# Antibody variants against a helix-turn-helix domain-containing protein

Target sequence: MARINLDSNDYLGAKEAAVIWGKNEAYVRNSIRQSPKKWPKGSYRLFDNRQIVVTVEGMESATGEPDPRKNKTAAN

Starting antibody Fv, numbered sequentially along each chain: VH: EVQLEQSGAELMKPGASVKISCKATGYTFTDYIIEWIKQRPGHSLEWIGEINISNGNTYYNEKVKGKVTFTADASSNTAYMQLSSLTSEDSAVYYCARFGLQDHYWGQGTTLTVSS VL: DIELTQSPATLSVTPGDSVSLSCRASQSVDKYLHWYQQKSHESPRLLIKYASELESGIPSRFSGSGSGTDFTLSINSVETEDFGVYFCQQGWDLPFTFGGGTKLDIK

This is the structural model for those sequences.
């Protein structure tokens, strides 16, 4: 049984995700439009108010870069 | 509301260059990609390429190699397509468009006629 | 480049008929296939996005189906205002490409 936890840090708004990965705020929308095959199935969704939500998996796949938020506390 | 308004019809001679404009209103121009599409009379639509205004990157269809150049002016919210070394094969209606994830918008088209 | 092959090239129908237009891709485009209508001297009008999603403001007699390589645009009970040319377009991989079109003639 699949569970979806909306409190999870694995779901990000498009602009927030772009900032976390160090991209301009339009990056996610433009990346999906230009290169949809870099986005795994189910890794983004456009809602009725035109907000885009992405998964961490989607961002890692589209950018080729790991989640920058991982292991920051391990460096201390 | 989103609008893409293109420059007017052009009558040009072979060998000349022309610059077609596409003025965007109703949205944040620098956040989006502008497409350029060619349609010769009685023919299908042909994707020429696109310019990502947010970073300036361009992609050109190989079929137009060396024929077209895309530019944009963020201060005037205007995208441009320049065609060089015109021939009769360049006679067509040219569209600019914004293909979004949810919505698309097309300019009204610019007719280019190249004749001797 | 992904080639899109549309058939038939021309279709003549009587108002009230139901029709299906075909678009086949040379390789999978997943569901990133869109349908446009173009009337004489007009810009293309988006009808169906992502294979099956009806664009806002488009009559419900239009519908789309398919995924991968085989796609269909269906028009139930064609009306005289539906004449024009119909194009499919793939948005899966650059360069984006259009089909050759199907001209719908209304008798």
């Amino acid at each position: 049984m699949a569970r979806i936890n909306l409190d999870s840090n694995d779901y990000l708004g498009a602009k927030e995700a772009a900032v976390i990965w160090g991209k301009n705020e339009a990056y996610v929308r433009n990346s999906i439009r230009q290169s949809p095959k870099k986005w795994p199935k189910g890794s983004y969704r456009l809602f009725d108010n035109r907000q885009i939500v992405v998964t961490v998996e989607g961002m890692e796949s589209a950018t080729g870069e790991p989640d920058p938020r991982k292991n920051k506390t391990a460096a201390n | 509301e989103v609008q893409l308004e293109q420059s007017g019809a052009e009558l040009m001679k072979p060998g000349a260059s022309v610059k077609i404009s596409c003025k965007a209103t109703g949205y944040t121009f620098t956040d989006y990609i502008i497409e350029w599409i060619k349609q010769r009379p009685g023919h299908s639509l042909e994707w020429i390429g696109e310019i990502n205004i947010s970073n300036g990157n361009t992609y050109y269809n190989e079929k137009v190699k060396g024929k077209v150049t895309f530019t944009a002016d963020a201060s005037s919210n205007t995208a441009y397509m320049q065609l060089s070394s015109l021939t009769s094969e360049d006679s067509a209606v040219y569209y600019c468009a914004r293909f979004g994830l949810q919505d698309h918008y097309w300019g009204q088209g610019t007719t280019l006629t190249v004749s001797s | 480049d992904i080639e899109l092959t549309q058939s038939p090239a021309t279709l003549s129908v009587t108002p009230g008929d139901s029709v299906s237009l075909s678009c086949r891709a040379s390789q999978s485009v997943d569901k990133y296939l869109h349908w446009y209508q173009q009337k004489s001297h007009e810009s293309p009008r988006l009808l169906i996005k992502y294979a099956s999603e009806l664009e806002s403001g488009i009559p419900s007699r239009f519908s789309g189906s398919g995924s991968g390589t085989d796609f269909t645009l269906s028009i139930n009970s064609v009306e005289t205002e539906d004449f024009g040319v119909y194009f499919c377009q793939q948005g899966w991989d650059l360069p984006f490409t259009f089909g050759g079109g199907t001209k719908l003639d209304i008798k």

All structures and outcomes here were predicted by computer, and none was tested experimentally.

## Heavy Asn52Asp and heavy Gln102Tyr

The first variant combined heavy Asn52Asp in CDR-H2 with heavy Gln102Tyr in CDR-H3, and the modelled interaction got stronger. Asn52 had only grazed the target's Asn30 and Gln34, whereas Asp52 hydrogen-bonded to Asn30. Tyr102 kept glutamine's contact with Leu46 on a target strand and also reached Arg50, while heavy Tyr59 settled against Gln34. Either the carboxylate or the broad ring could have helped, and both entered the parent sequence.

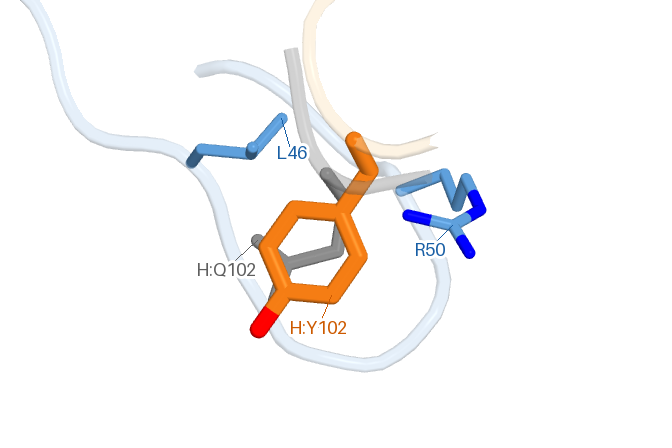
Heavy Gln102Tyr beside Leu46 and Arg50, with the old side chain gray, the new one orange and target residues blue. These views use one predicted model apiece and draw its polar contacts as dashes; only those that persist from model to model count as bonds in the text.

## Heavy Phe99Arg

Heavy Phe99Arg, in CDR-H3, left predicted binding about the same. Phenylalanine had packed against Arg33 on a target helix. Arginine lost that packing but kept the backbone hydrogen bond to Arg33, suggesting that the ring was dispensable. The parent sequence retained Phe99.

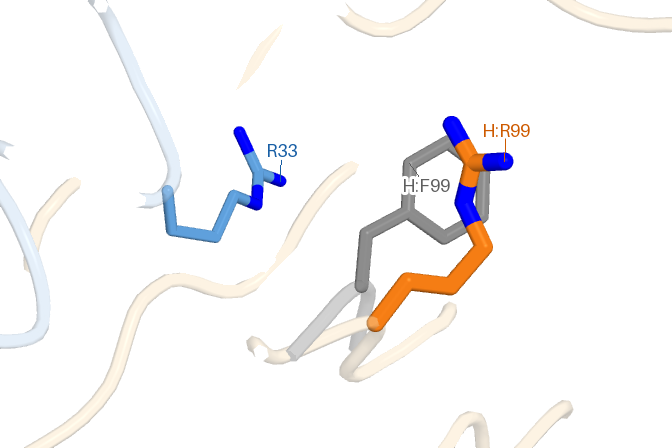
Heavy Phe99Arg with target Arg33.

## Heavy Asp31Ser and light Tyr32Asn

With heavy Asp31Ser in CDR-H1 and light Tyr32Asn in CDR-L1, the antibody was predicted to bind more weakly. Ser31 preserved the backbone hydrogen bonds to target Arg29 and Asn30 but no longer rested on Ala26. Light Tyr32 had packed on target Pro36 and hydrogen-bonded to Tyr44, while the shorter asparagine merely brushed Pro36. Either loss might have mattered, and neither change was kept.

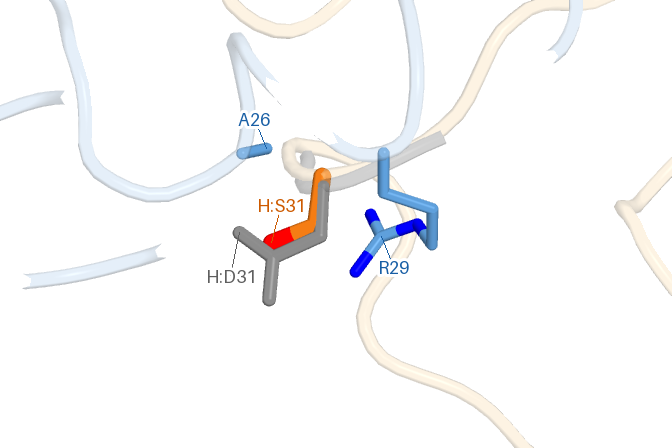
Heavy Asp31Ser near target Ala26 and Arg29.

## Heavy Ser54Asp and heavy Asn55Gly

Heavy Ser54Asp and heavy Asn55Gly, neighbors in CDR-H2, made the modelled interaction much weaker. Ser54 had hydrogen-bonded to Asn24, in a target loop, through both backbone and side chain, and Asp54 lacked the backbone bond. Gly55 lost asparagine's faint touch on Asn24, and heavy Asp52 lost its bond to Asn30. A second carboxylate near Asp52, or glycine's flexibility, may have unsettled the loop. Both changes were dropped.

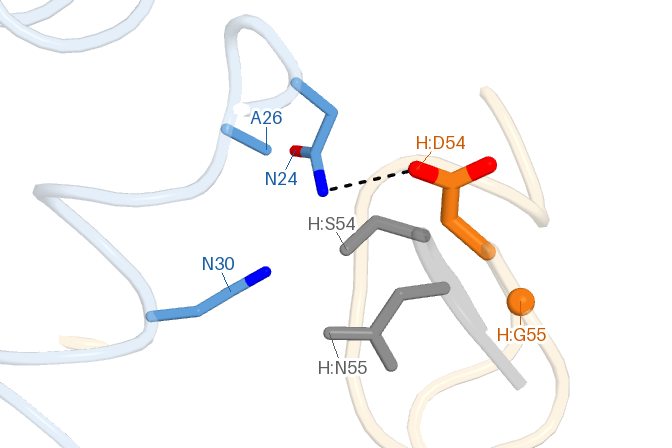
Heavy Ser54Asp and Asn55Gly with target Asn24, Ala26 and Asn30.

## Heavy Tyr102Asp and light Asp30Gln

Pairing heavy Tyr102Asp with light Asp30Gln in CDR-L1 weakened predicted binding sharply. No reliable complex emerged, so the new contacts were unknown. The variant removed both the ring lying on target Leu46 and Arg50 and the charge paired with Lys41. A small, charged aspartate was plausibly a poor partner for leucine. The parent sequence stayed as it was.

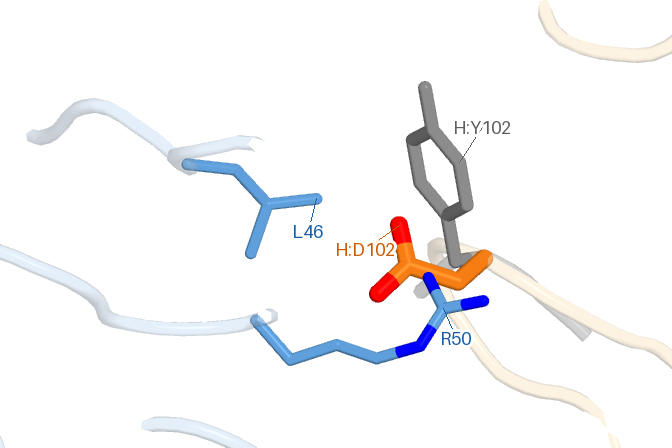
Heavy Tyr102Asp laid onto the earlier design's pose, with target Leu46 and Arg50.

## Heavy Tyr32Val and heavy Tyr59His

A variant carrying heavy Tyr32Val in CDR-H1 and heavy Tyr59His in CDR-H2 was predicted to bind far more weakly, and was discarded. Valine did not maintain tyrosine's packing on target Arg29, and His59 only skimmed Gln34, where Tyr59 had packed. Heavy Asp31 also lost its backbone bonds to Arg29 and Asn30, and heavy Ser54 a bond to Asn24. One or both rings may have held these loops against the target.

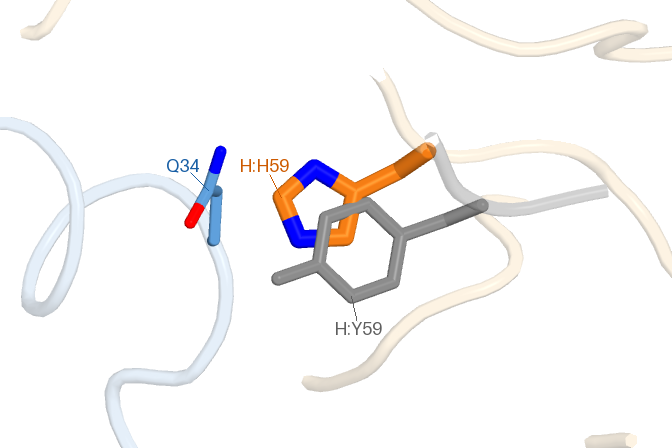
Heavy Tyr59His beside target Gln34.

## Heavy Asn55Met and light Asp30Lys

The modelled interaction became much weaker with heavy Asn55Met and light Asp30Lys, and neither was adopted. The antibody could not be placed with confidence. Lysine put a positive charge where aspartate had paired with target Lys41, so repulsion was one possible cause. Methionine brought a longer, nonpolar side chain to a position that had lightly touched the polar Asn24.

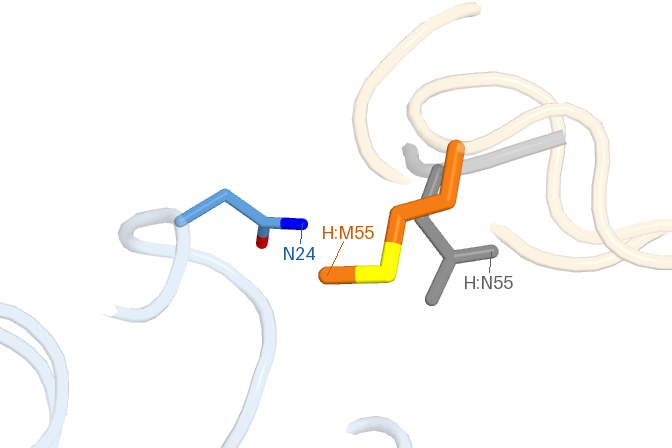
Heavy Asn55Met laid onto the earlier design's pose, near target Asn24.

## Heavy Asp31Glu and light Tyr32Asp

Heavy Asp31Glu together with light Tyr32Asp gave far weaker predicted binding. The pose was too uncertain to read. Glutamate lengthened a side chain that had sat against target Ala26, while aspartate replaced the ring on Pro36 with a charge close to light Asp30. Crowding or repulsion could have contributed, and the variant was set aside.

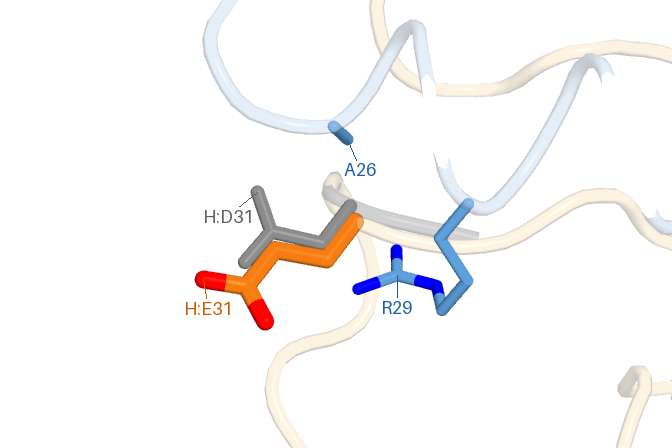
Heavy Asp31Glu laid onto the earlier design's pose, with target Ala26 and Arg29.

## Heavy Tyr32Val and heavy Tyr102Leu

Combining heavy Tyr32Val with heavy Tyr102Leu greatly weakened the modelled interaction. No dependable pose was found once the rings on target Arg29 and on Leu46 and Arg50 were gone. Branched aliphatic groups lack the flat face that can lie along an arginine. However, Val32 had already appeared in a much weaker variant, so leucine's share was unclear. Both tyrosines stayed.

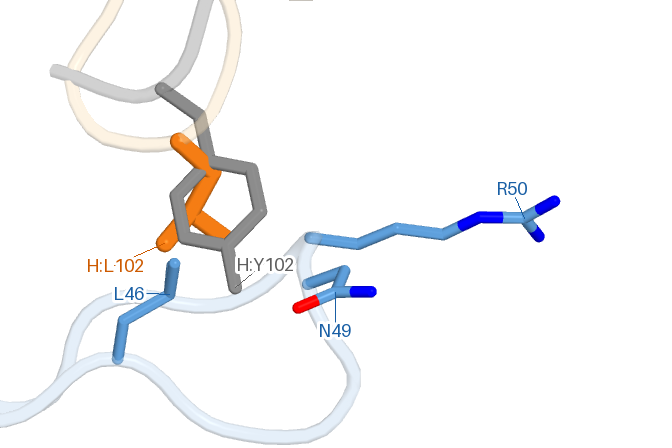
Heavy Tyr102Leu with target Leu46, Asn49 and Arg50.

## Heavy Glu35Trp and light Gly91Tyr

With heavy Glu35Trp in CDR-H1 and light Gly91Tyr in CDR-L3, the antibody was expected to bind much more weakly. Its placement was again uncertain. Glu35 had formed a salt bridge with target Arg33, and Gly91 had just touched Arg33 and Pro36. Two large rings probably crowded the space around this arginine while removing an acidic partner. Neither was retained.

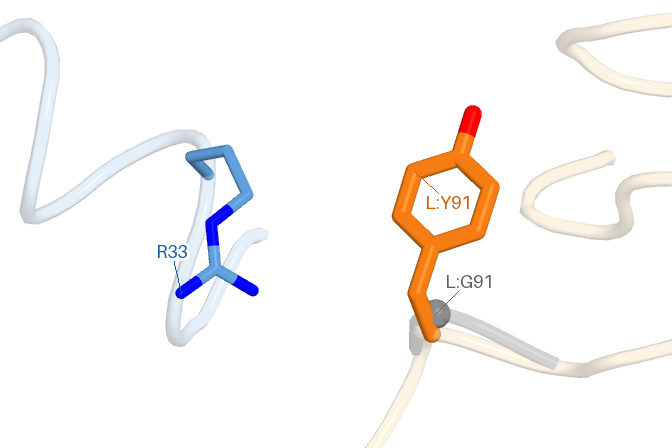
Light Gly91Tyr laid onto the earlier design's pose, beside target Arg33.

## Heavy Tyr102Trp

Heavy Tyr102Trp alone made the modelled interaction stronger. Tryptophan kept the packing on target Leu46 and Arg50, extended it to Ile52 and hydrogen-bonded to the backbone of Phe47. The indole seemed well suited to these strands, offering a wider nonpolar face and an NH able to donate a hydrogen bond. This variant became the parent sequence.

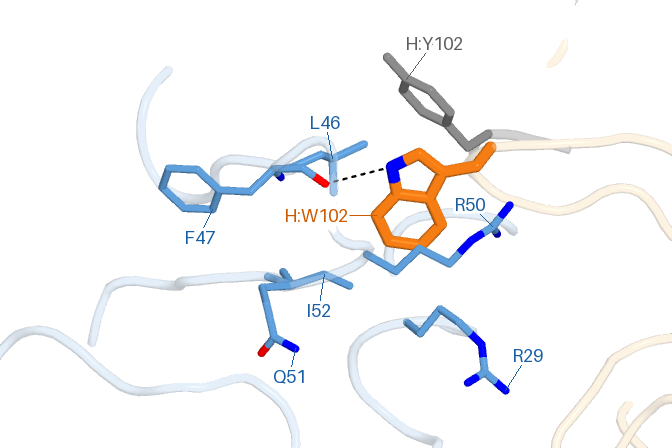
Heavy Tyr102Trp among target Arg29, Leu46, Phe47, Arg50, Gln51 and Ile52.

## Light Asp30Asn and light Phe96Leu

Light Asp30Asn with light Phe96Leu, in CDR-L3, made little difference to predicted binding. Asn30 gave up the salt bridge to target Lys41, Leu96 only grazed Arg33 where phenylalanine had packed, and heavy Phe99 lost its backbone bond to Arg33. New packing by heavy Asp31 on Ala26 and heavy Ile33 on Gln34 may have compensated. The Lys41 bridge thus appeared optional, so its loss alone hardly explained the earlier glutamine and lysine variants. The parent sequence was unchanged.

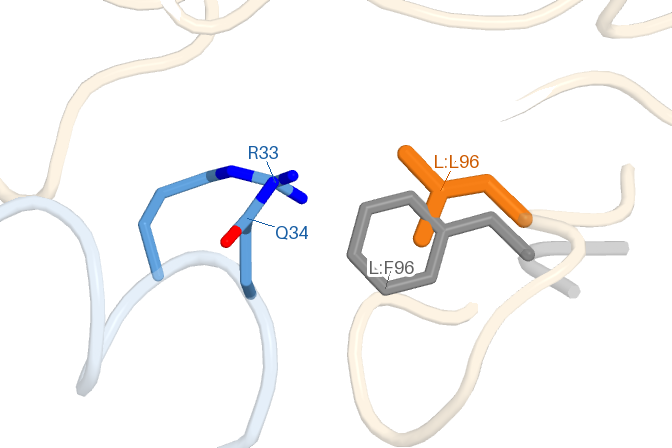
Light Phe96Leu near target Arg33 and Gln34.

## Light Asp93Ser

After light Asp93Ser in CDR-L3, the modelled interaction was about as strong as before. Serine still packed against target Lys37 and replaced the salt bridge with a hydrogen bond, so a neutral polar partner apparently sufficed. Asp93 remained in the parent sequence.

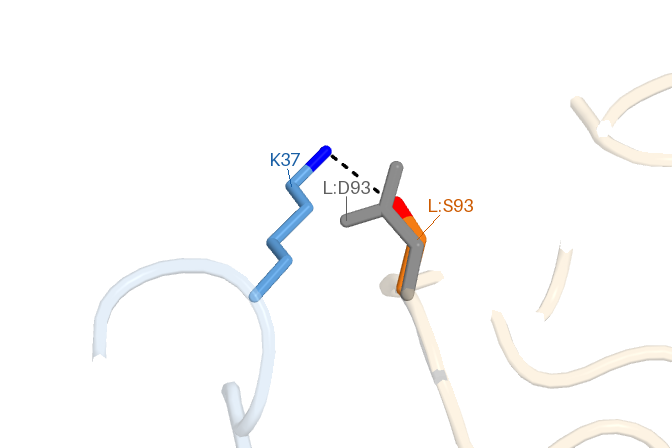
Light Asp93Ser with target Lys37.

## Heavy Asp52Thr

The heavy Asp52Thr variant was predicted to bind more weakly. Threonine only brushed target Asn30 and Gln34, losing the hydrogen bond to Asn30. Extra packing by heavy Asp31 on Ala26, and by heavy Ile33 and Glu50 on Gln34, did not make up the difference. Since asparagine had also missed this bond, the carboxylate seemed the better acceptor here, and Asp52 stayed.

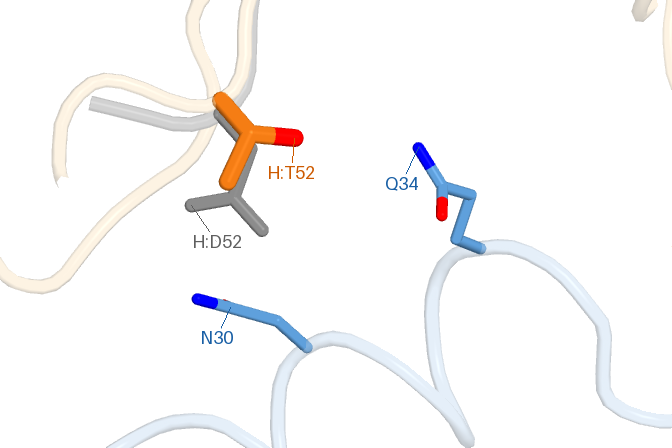
Heavy Asp52Thr beside target Asn30 and Gln34.

## Heavy Leu101Phe and light Tyr32Val

Heavy Leu101Phe in CDR-H3, paired with light Tyr32Val, weakened the modelled interaction. Phenylalanine kept leucine's contacts with target Arg29, Ile32, Arg33 and Leu46 and added Ile52, while heavy Glu50 gained packing on Gln34. Light Val32 still rested on Pro36 but could not hydrogen-bond to Tyr44. That loss or a strained fit at heavy position 101 might have outweighed the added packing. The pair was not kept.

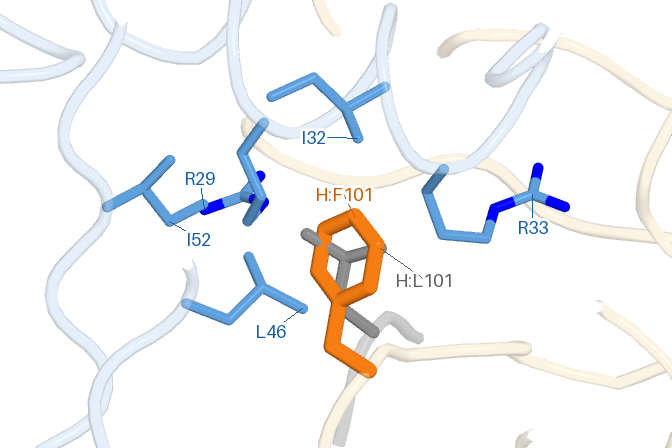
Heavy Leu101Phe among target Arg29, Ile32, Arg33, Leu46 and Ile52.

## Heavy Tyr32Ile and light Gly91Ser

Predicted binding was weaker with heavy Tyr32Ile and light Gly91Ser, which were not carried forward. Ser91, like glycine, made only glancing contacts. Isoleucine lost the packing on target Arg29, heavy Asp31 exchanged its backbone bonds for a salt bridge to Arg29, and heavy Ile33 left Asn30, although light Asp93 gained a bond to Ser35. The resemblance to Tyr32Val suggested that the tyrosine helped seat CDR-H1 on the helix.

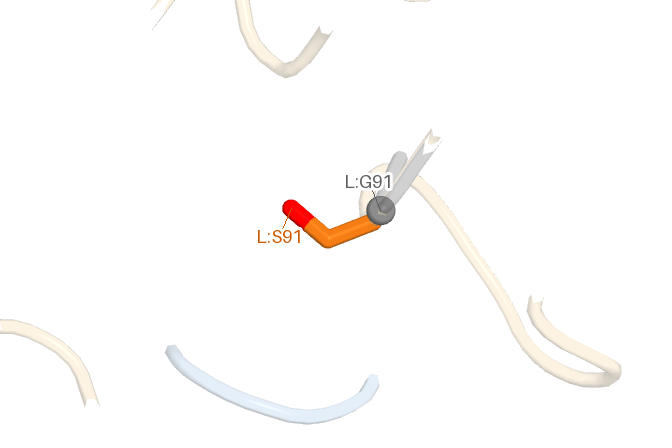
Close-up of light Gly91Ser, with no target residue near enough to be drawn.

## Heavy Phe99Arg and light Tyr32Asn

Heavy Phe99Arg combined with light Tyr32Asn was predicted to bind more tightly. Arg99 kept the backbone bond to target Arg33 and packed against it, despite their like charges. Light Asn32 lost the bond to Tyr44 and scarcely reached Pro36, while light Leu94 lost packing on Gln34 and light Phe96 on Arg33. These contacts did not explain the gain. Before Trp102 was present, Arg99 had been neutral and Asn32 part of a weaker variant, so context may have mattered. Both changes were kept.

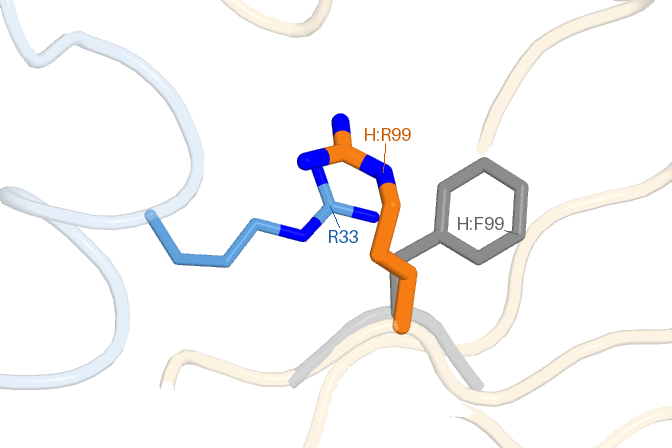
Heavy Phe99Arg next to target Arg33.

## The resulting design

The best design carried heavy Asn52Asp, Phe99Arg and Gln102Trp with light Tyr32Asn. It had a confidently modelled interface and was predicted to bind far more tightly than the starting antibody.

Final sequence: VH: EVQLEQSGAELMKPGASVKISCKATGYTFTDYIIEWIKQRPGHSLEWIGEIDISNGNTYYNEKVKGKVTFTADASSNTAYMQLSSLTSEDSAVYYCARRGLWDHYWGQGTTLTVSS VL: DIELTQSPATLSVTPGDSVSLSCRASQSVDKNLHWYQQKSHESPRLLIKYASELESGIPSRFSGSGSGTDFTLSINSVETEDFGVYFCQQGWDLPFTFGGGTKLDIK

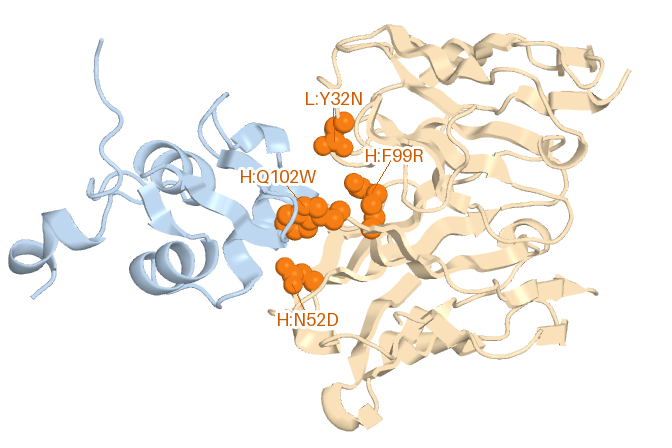
The whole final complex, with the target pale blue, the binder pale orange and side chains that differ from the start as orange spheres.

## What the predictions favored

The clearest preferences, each isolated by a single change, were tryptophan at heavy 102, covering the target's Leu46, Arg50 and Ile52, and aspartate at heavy 52, bonding to Asn30. Around these, the favored design held target Arg33 with the acidic heavy Glu35 and Glu50, paired heavy Asp103 with Arg50, and packed heavy Leu101 between helix and strand. Heavy Tyr32 lay on Arg29, the backbone of heavy Asp31 bonded to Arg29 and Asn30, and the small, polar heavy Ser54 reached Asn24 and Asn30.

On the light chain, Trp92 covered Pro36 and Lys37, but the salt bridges to Lys37 and Lys41 appeared optional. Heavy Arg99 and light Asn32 were favored only as a pair.

The predictions argued against threonine at heavy 52. Less certainly, because these changes came in pairs, they disfavored replacing the rings at heavy 32 or 102 with smaller side chains, altering heavy Ser54 and Asn55, and adding bulk at heavy 35 and light 91 beside the target's Arg33.